# A helical minibinder against a Nocardia MoaF-related domain

A surface that mixes glycine-rich loops, aromatic rings and charges of both signs is an awkward one to complement, because a binder must cover it without stranding polar groups away from water. The site on this MoaF-related domain-containing protein from Nocardia posed that problem for a 93-residue helical minibinder. All structures and binding effects described here were computed, and none has been checked by experiment.

Target sequence: MKRISTLVTATAVVALNLAGCSSATAGPETTPYGGHFIAKIDNGVVFDLRFTPDGKQLTYRYLAGGHGEETVDPVIAKVGGQTYLITWFEPKTGFTVSHVENYTDHKVDLTWSYTRPDGTHALDLHTATIETAE

Starting binder: MRAEIQEVLAAARKVPSDPSDEAYKDRRDMLYNKLFAFYQKAKEKGVLENSDDPDLKRLAELAKEFLEVYDEDEERIAEVRAEIIETAERLLA

Binder helix 1 lay against the target's P117, while helix 2 ran along target residues G65 to H67 and reached K92. Each round was compared with the reference, the best design up to that point.

## Helix 1 and the P117 loop

Round 1 made the binder substitution Q6M, which was predicted to be helpful. Glutamine had only grazed the target's P117 and D118, whereas methionine settled against D118. A flexible nonpolar chain probably covered this loop at less cost than an amide that had to shed water. M6 was carried forward.

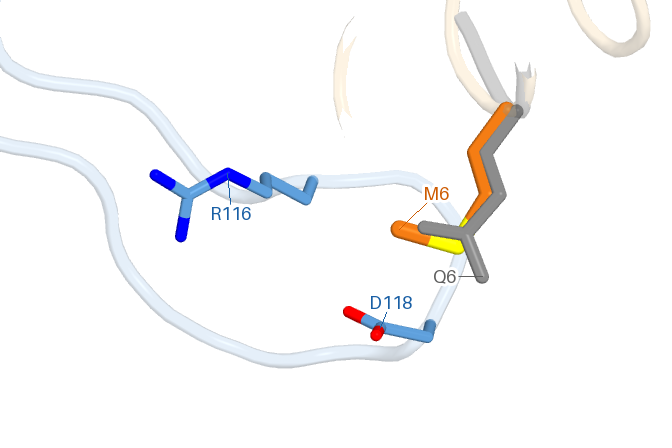
Q6M beside target R116 and D118, with the old side chain gray, the new one orange and target residues blue. Dashes in these pictures mark polar contacts in a single prediction; a bond that most other predictions lack is treated as absent in the text.

## Around the glycine loop and H67

D29S, in round 2, was predicted to be harmful and was dropped. Serine still rested on the target's H67, as aspartate had, so the contacts did not explain the loss. The carboxylate may have offered a favorable charge near the imidazole.

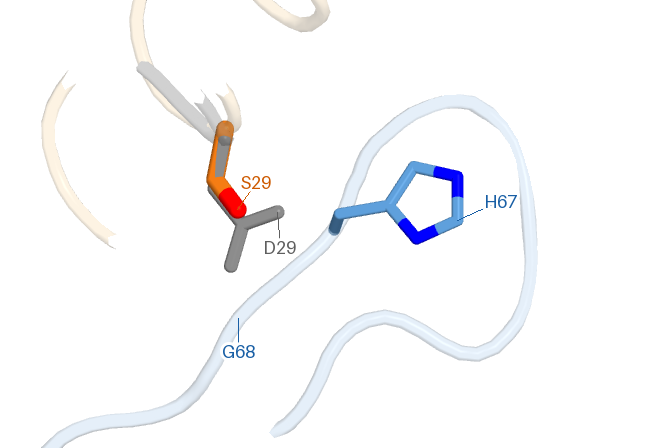
D29S near target H67 and G68.

Round 3 combined E7Q with Y70I, a pair predicted to be very harmful. Binder E7 had lain on the target's P117 and binder Y70 on H67, but the variant could not be placed reliably. A charge and an aromatic ring had gone together, so neither could be singled out.

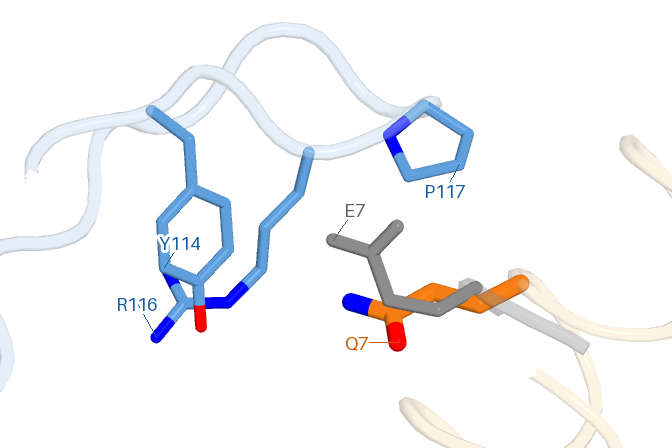
E7Q with target Y114, R116 and P117.

For D26N with N33R, in round 4, the prediction was severe harm. Binder D26 had formed a salt bridge with target K92, while N33 had fitted against Y62 and G66 and hydrogen-bonded to the H67 backbone. No dependable binding mode remained, perhaps through the lost charge, the bulk of arginine, or both.

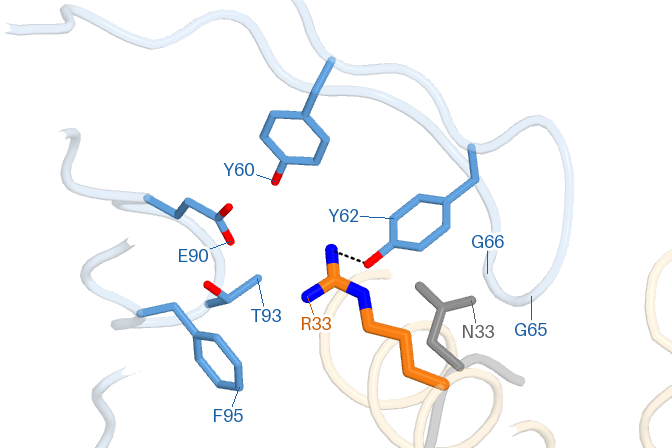
N33R among target residues including Y62, G65, G66 and T93.

Round 5 tested N33L alone, and it was predicted to be highly harmful. The complex again had no convincing arrangement. Leucine is close to asparagine in size but cannot hydrogen-bond through its side chain, which suggested that the glycine loop needed a compact polar partner here. The reference kept N33.

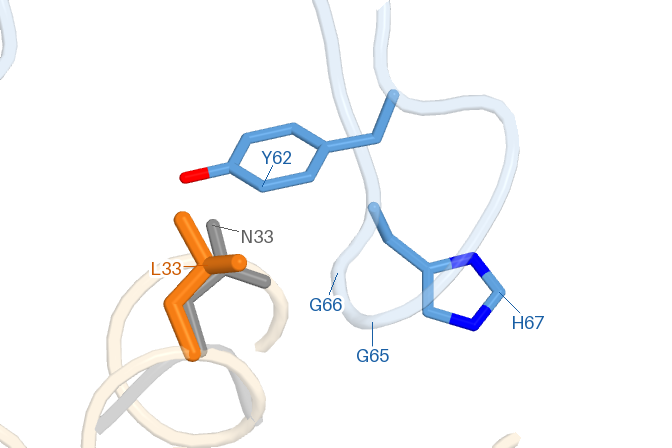
N33L, laid onto the earlier design's pose, with target Y62, G65, G66 and H67.

## Facing T93, Y114 and R116

In round 6, M30F and I77V together were predicted to be helpful, and both entered the reference. Binder M30 had only brushed target K92 and T93, but phenylalanine lay against T93. Position 77, in helix 4, made no lasting target contact with either side chain. Meanwhile binder E7 gained packing and a hydrogen bond with target Y114, plus a salt bridge with R116. The ring may have adjusted how the binder sat, although its effect was not separated from that of V77.

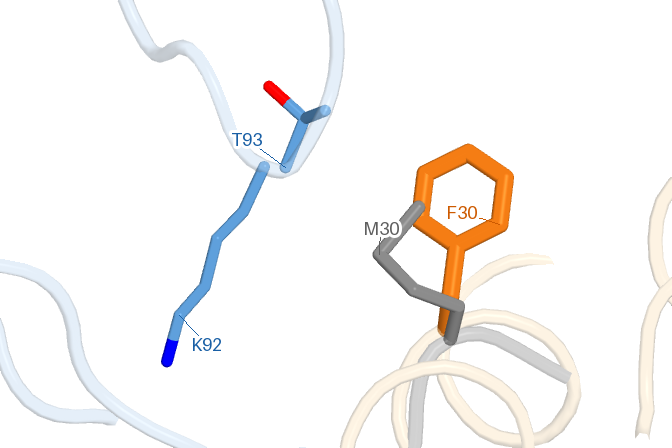
M30F beside target K92 and T93.

Round 7 paired E7N with F30D and was predicted to be strongly harmful. The shorter, neutral N7 lost the bonds to target Y114 and R116 and merely skimmed Y114 and P117, while D30 no longer held T93. Either loss could have mattered.

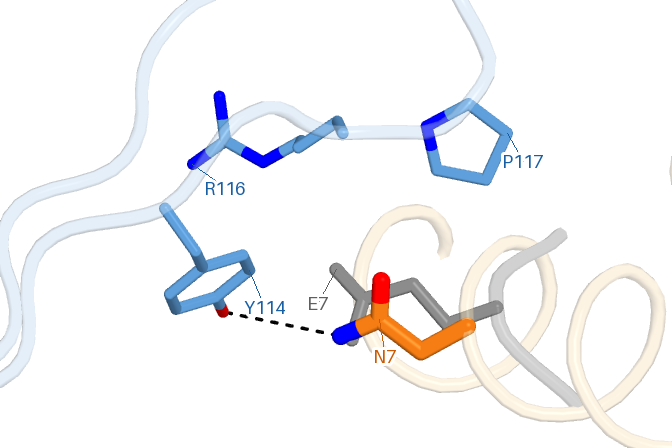
E7N with target Y114, R116 and P117.

E7K and K34V followed in round 8, with a very harmful predicted effect. The binder's position became uncertain. Its K34 had been only lightly in touch with target F95 and Y114, so the likelier cause was a lysine where glutamate had paired with R116, though this was not isolated.

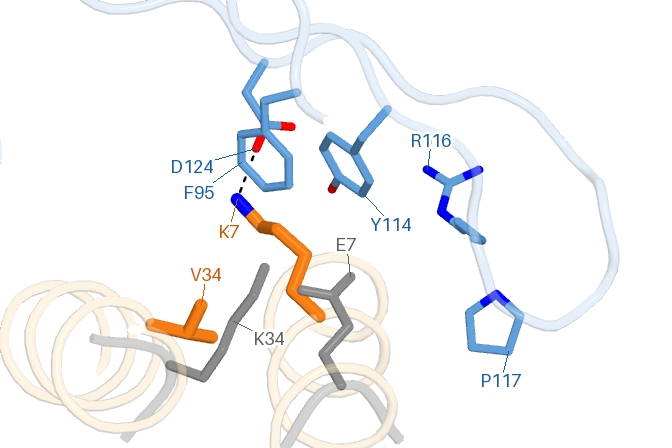
E7K and K34V with target F95, Y114, R116 and P117.

## Along both contact helices

Round 9, M6H with D29N, was predicted to be harmful. In the reference, binder M6 by then spanned target R116, P117 and D118, whereas the stiffer, more polar histidine just glanced off the last two. N29 stayed on target H67 but, like serine earlier, lacked the charge.

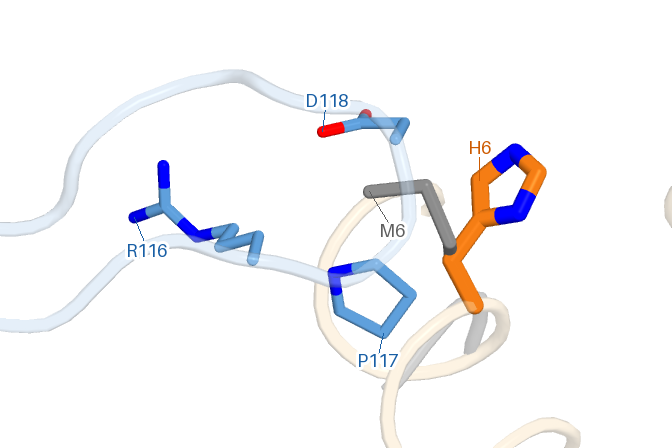
M6H against target R116, P117 and D118.

Substantial harm was predicted for F36E with Y70F in round 10. Binder F36 had covered target V45 and G65, and glutamate kept only G65, plausibly a poor trade of nonpolar surface for charge. F70 still met target H67, although a role for the missing hydroxyl could not be excluded.

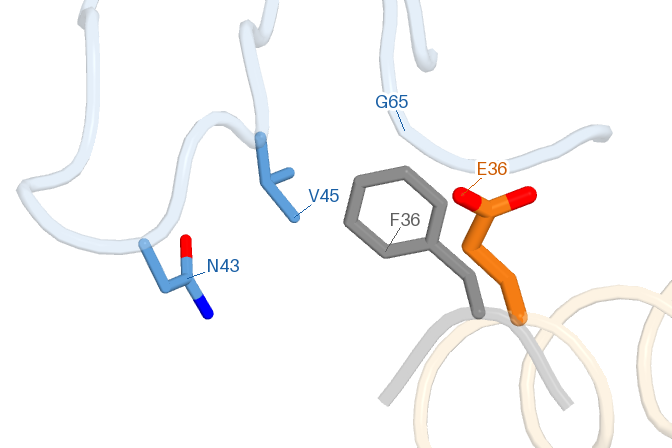
F36E near target N43, V45 and G65.

Round 11 introduced M6A and E7R, which were predicted to be extremely harmful. No trustworthy pose emerged. Alanine was presumably too short to replace methionine along the target's P117 loop, and arginine put a positive charge where the partner had been the target's own R116.

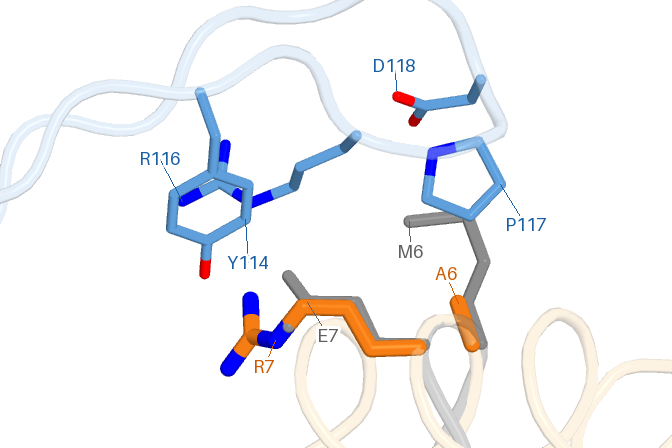
E7R and M6A, laid onto the earlier design's pose, with target Y114, R116, P117 and D118.

The pair in round 12, M6E and F30N, was predicted to be markedly harmful. In place of methionine's packing, E6 brought a negative charge close to target D118, and N30 slipped away from T93. Binder E7, though unchanged, lost its hold on target Y114 and R116, suggesting that these contacts depended on how the whole binder was seated.

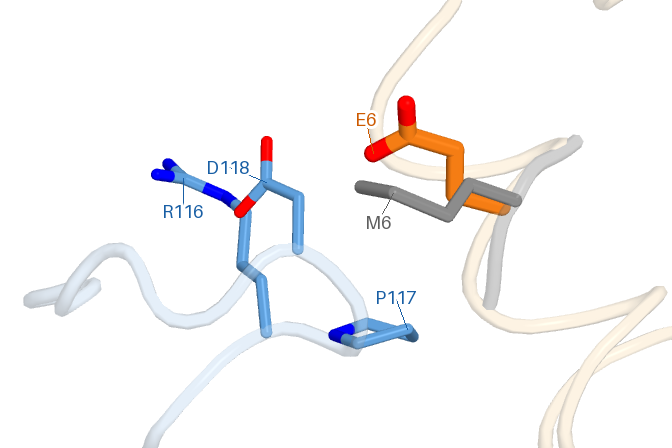
M6E beside target R116, P117 and D118.

Round 13 tried E7D with F30L, and the predicted effect was harmful. Aspartate preserved the packing and hydrogen bond with target Y114 but not the salt bridge with R116, probably because it was a methylene shorter. Leucine, though nonpolar, did not maintain the ring's contact with T93.

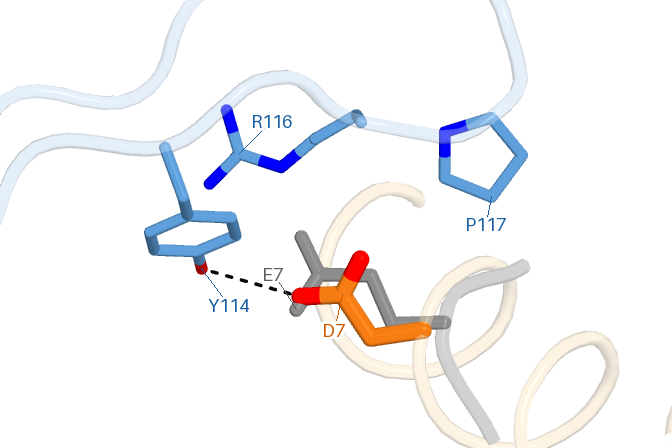
E7D with target Y114, R116 and P117.

D26N and F30Y, in round 14, were predicted to be very harmful. Tyrosine kept the contact with target T93, while N26 lost the salt bridge and hardly reached K92. That pointed toward the missing charge, although the added hydroxyl might also have been costly.

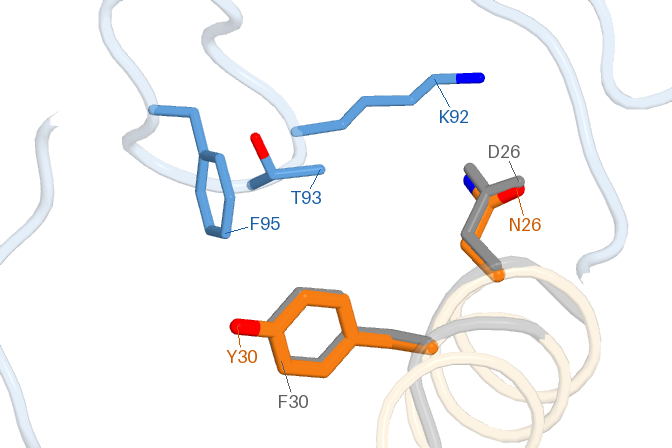
F30Y and D26N with target K92, T93 and F95.

In round 15, A3I with L67M was predicted to be helpful, and the pair was adopted. Binder position 3 lay on target R116 before and after, but isoleucine offered more nonpolar surface to the arginine's long side chain. Binder position 67, in helix 3, had no persistent target contact either way, so any contribution from it was probably indirect. Neither substitution was tested alone.

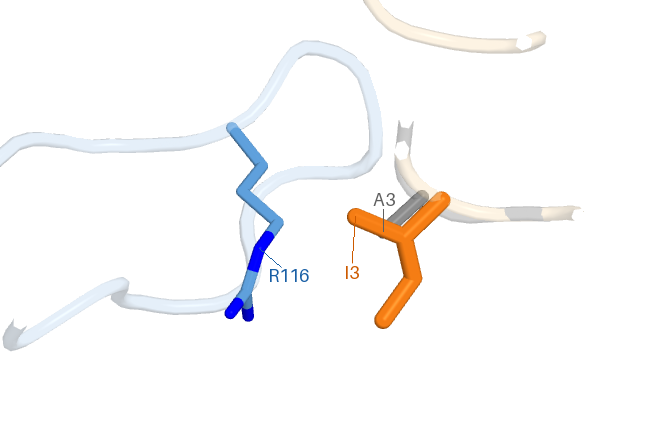
A3I against target R116.

Round 16 combined Y32K and K34R, with a severely harmful predicted result. Binder Y32 had lain across target G66 and H67, K34 had been marginal to the interface, and the variant found no reliable pose. Losing a flat ring over the exposed glycine backbone seemed the more likely cause.

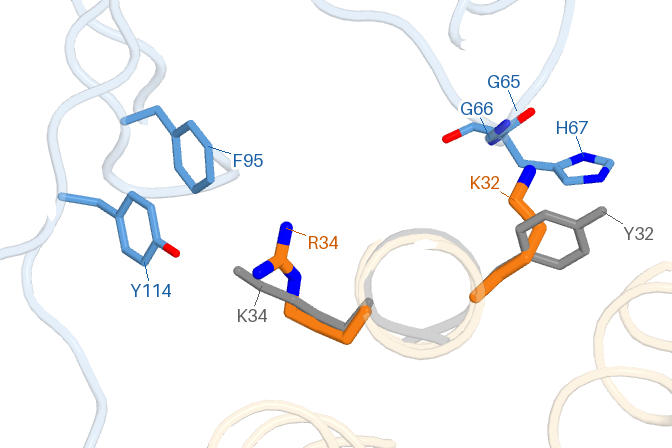
Y32K and K34R, laid onto the earlier design's pose, with target G65, G66, H67, F95 and Y114.

## The assembled interface

The best design was the reference from round 15, carrying A3I, Q6M, M30F, L67M and I77V. It was predicted to be a large improvement on the start, with a confidently modeled interface.

Final binder: MRIEIMEVLAAARKVPSDPSDEAYKDRRDFLYNKLFAFYQKAKEKGVLENSDDPDLKRLAELAKEFMEVYDEDEERVAEVRAEIIETAERLLA

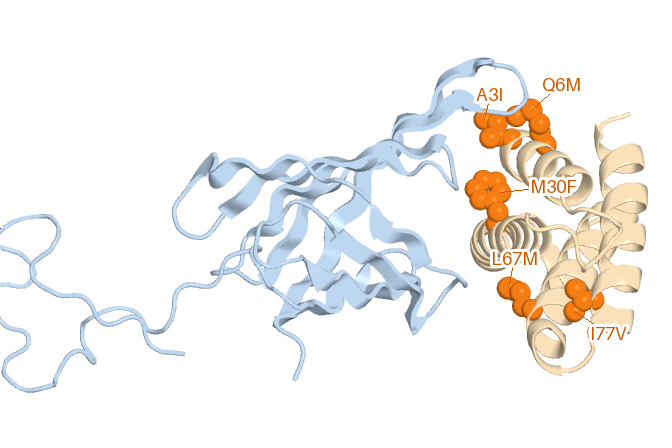
The final complex, with the target pale blue, the binder pale orange and side chains that differ from the start as orange spheres.

On helix 1, the predictions favored nonpolar cover for the target's R116 to D118 stretch, supplied by binder I3, M6 and A10. They also favored glutamate at position 7, long enough to engage both target Y114 and R116. Designs with an acid at position 6 or a base at position 7 fared badly, though always alongside another substitution.

On helix 2, they favored D26 opposite target K92, F30 on T93, D29 beside H67, and N33 bonded to the H67 backbone. Aromatic residues completed the face, with binder Y32 over G66 and H67, F36 over V45 and G65, and Y70 from helix 3 against H67. The evidence was most direct for keeping N33 and D29, each of which was changed alone. More broadly, the models argued against neutralizing the interface acids, replacing the rings with small or charged side chains, or giving up the hydrogen bond to the target's backbone.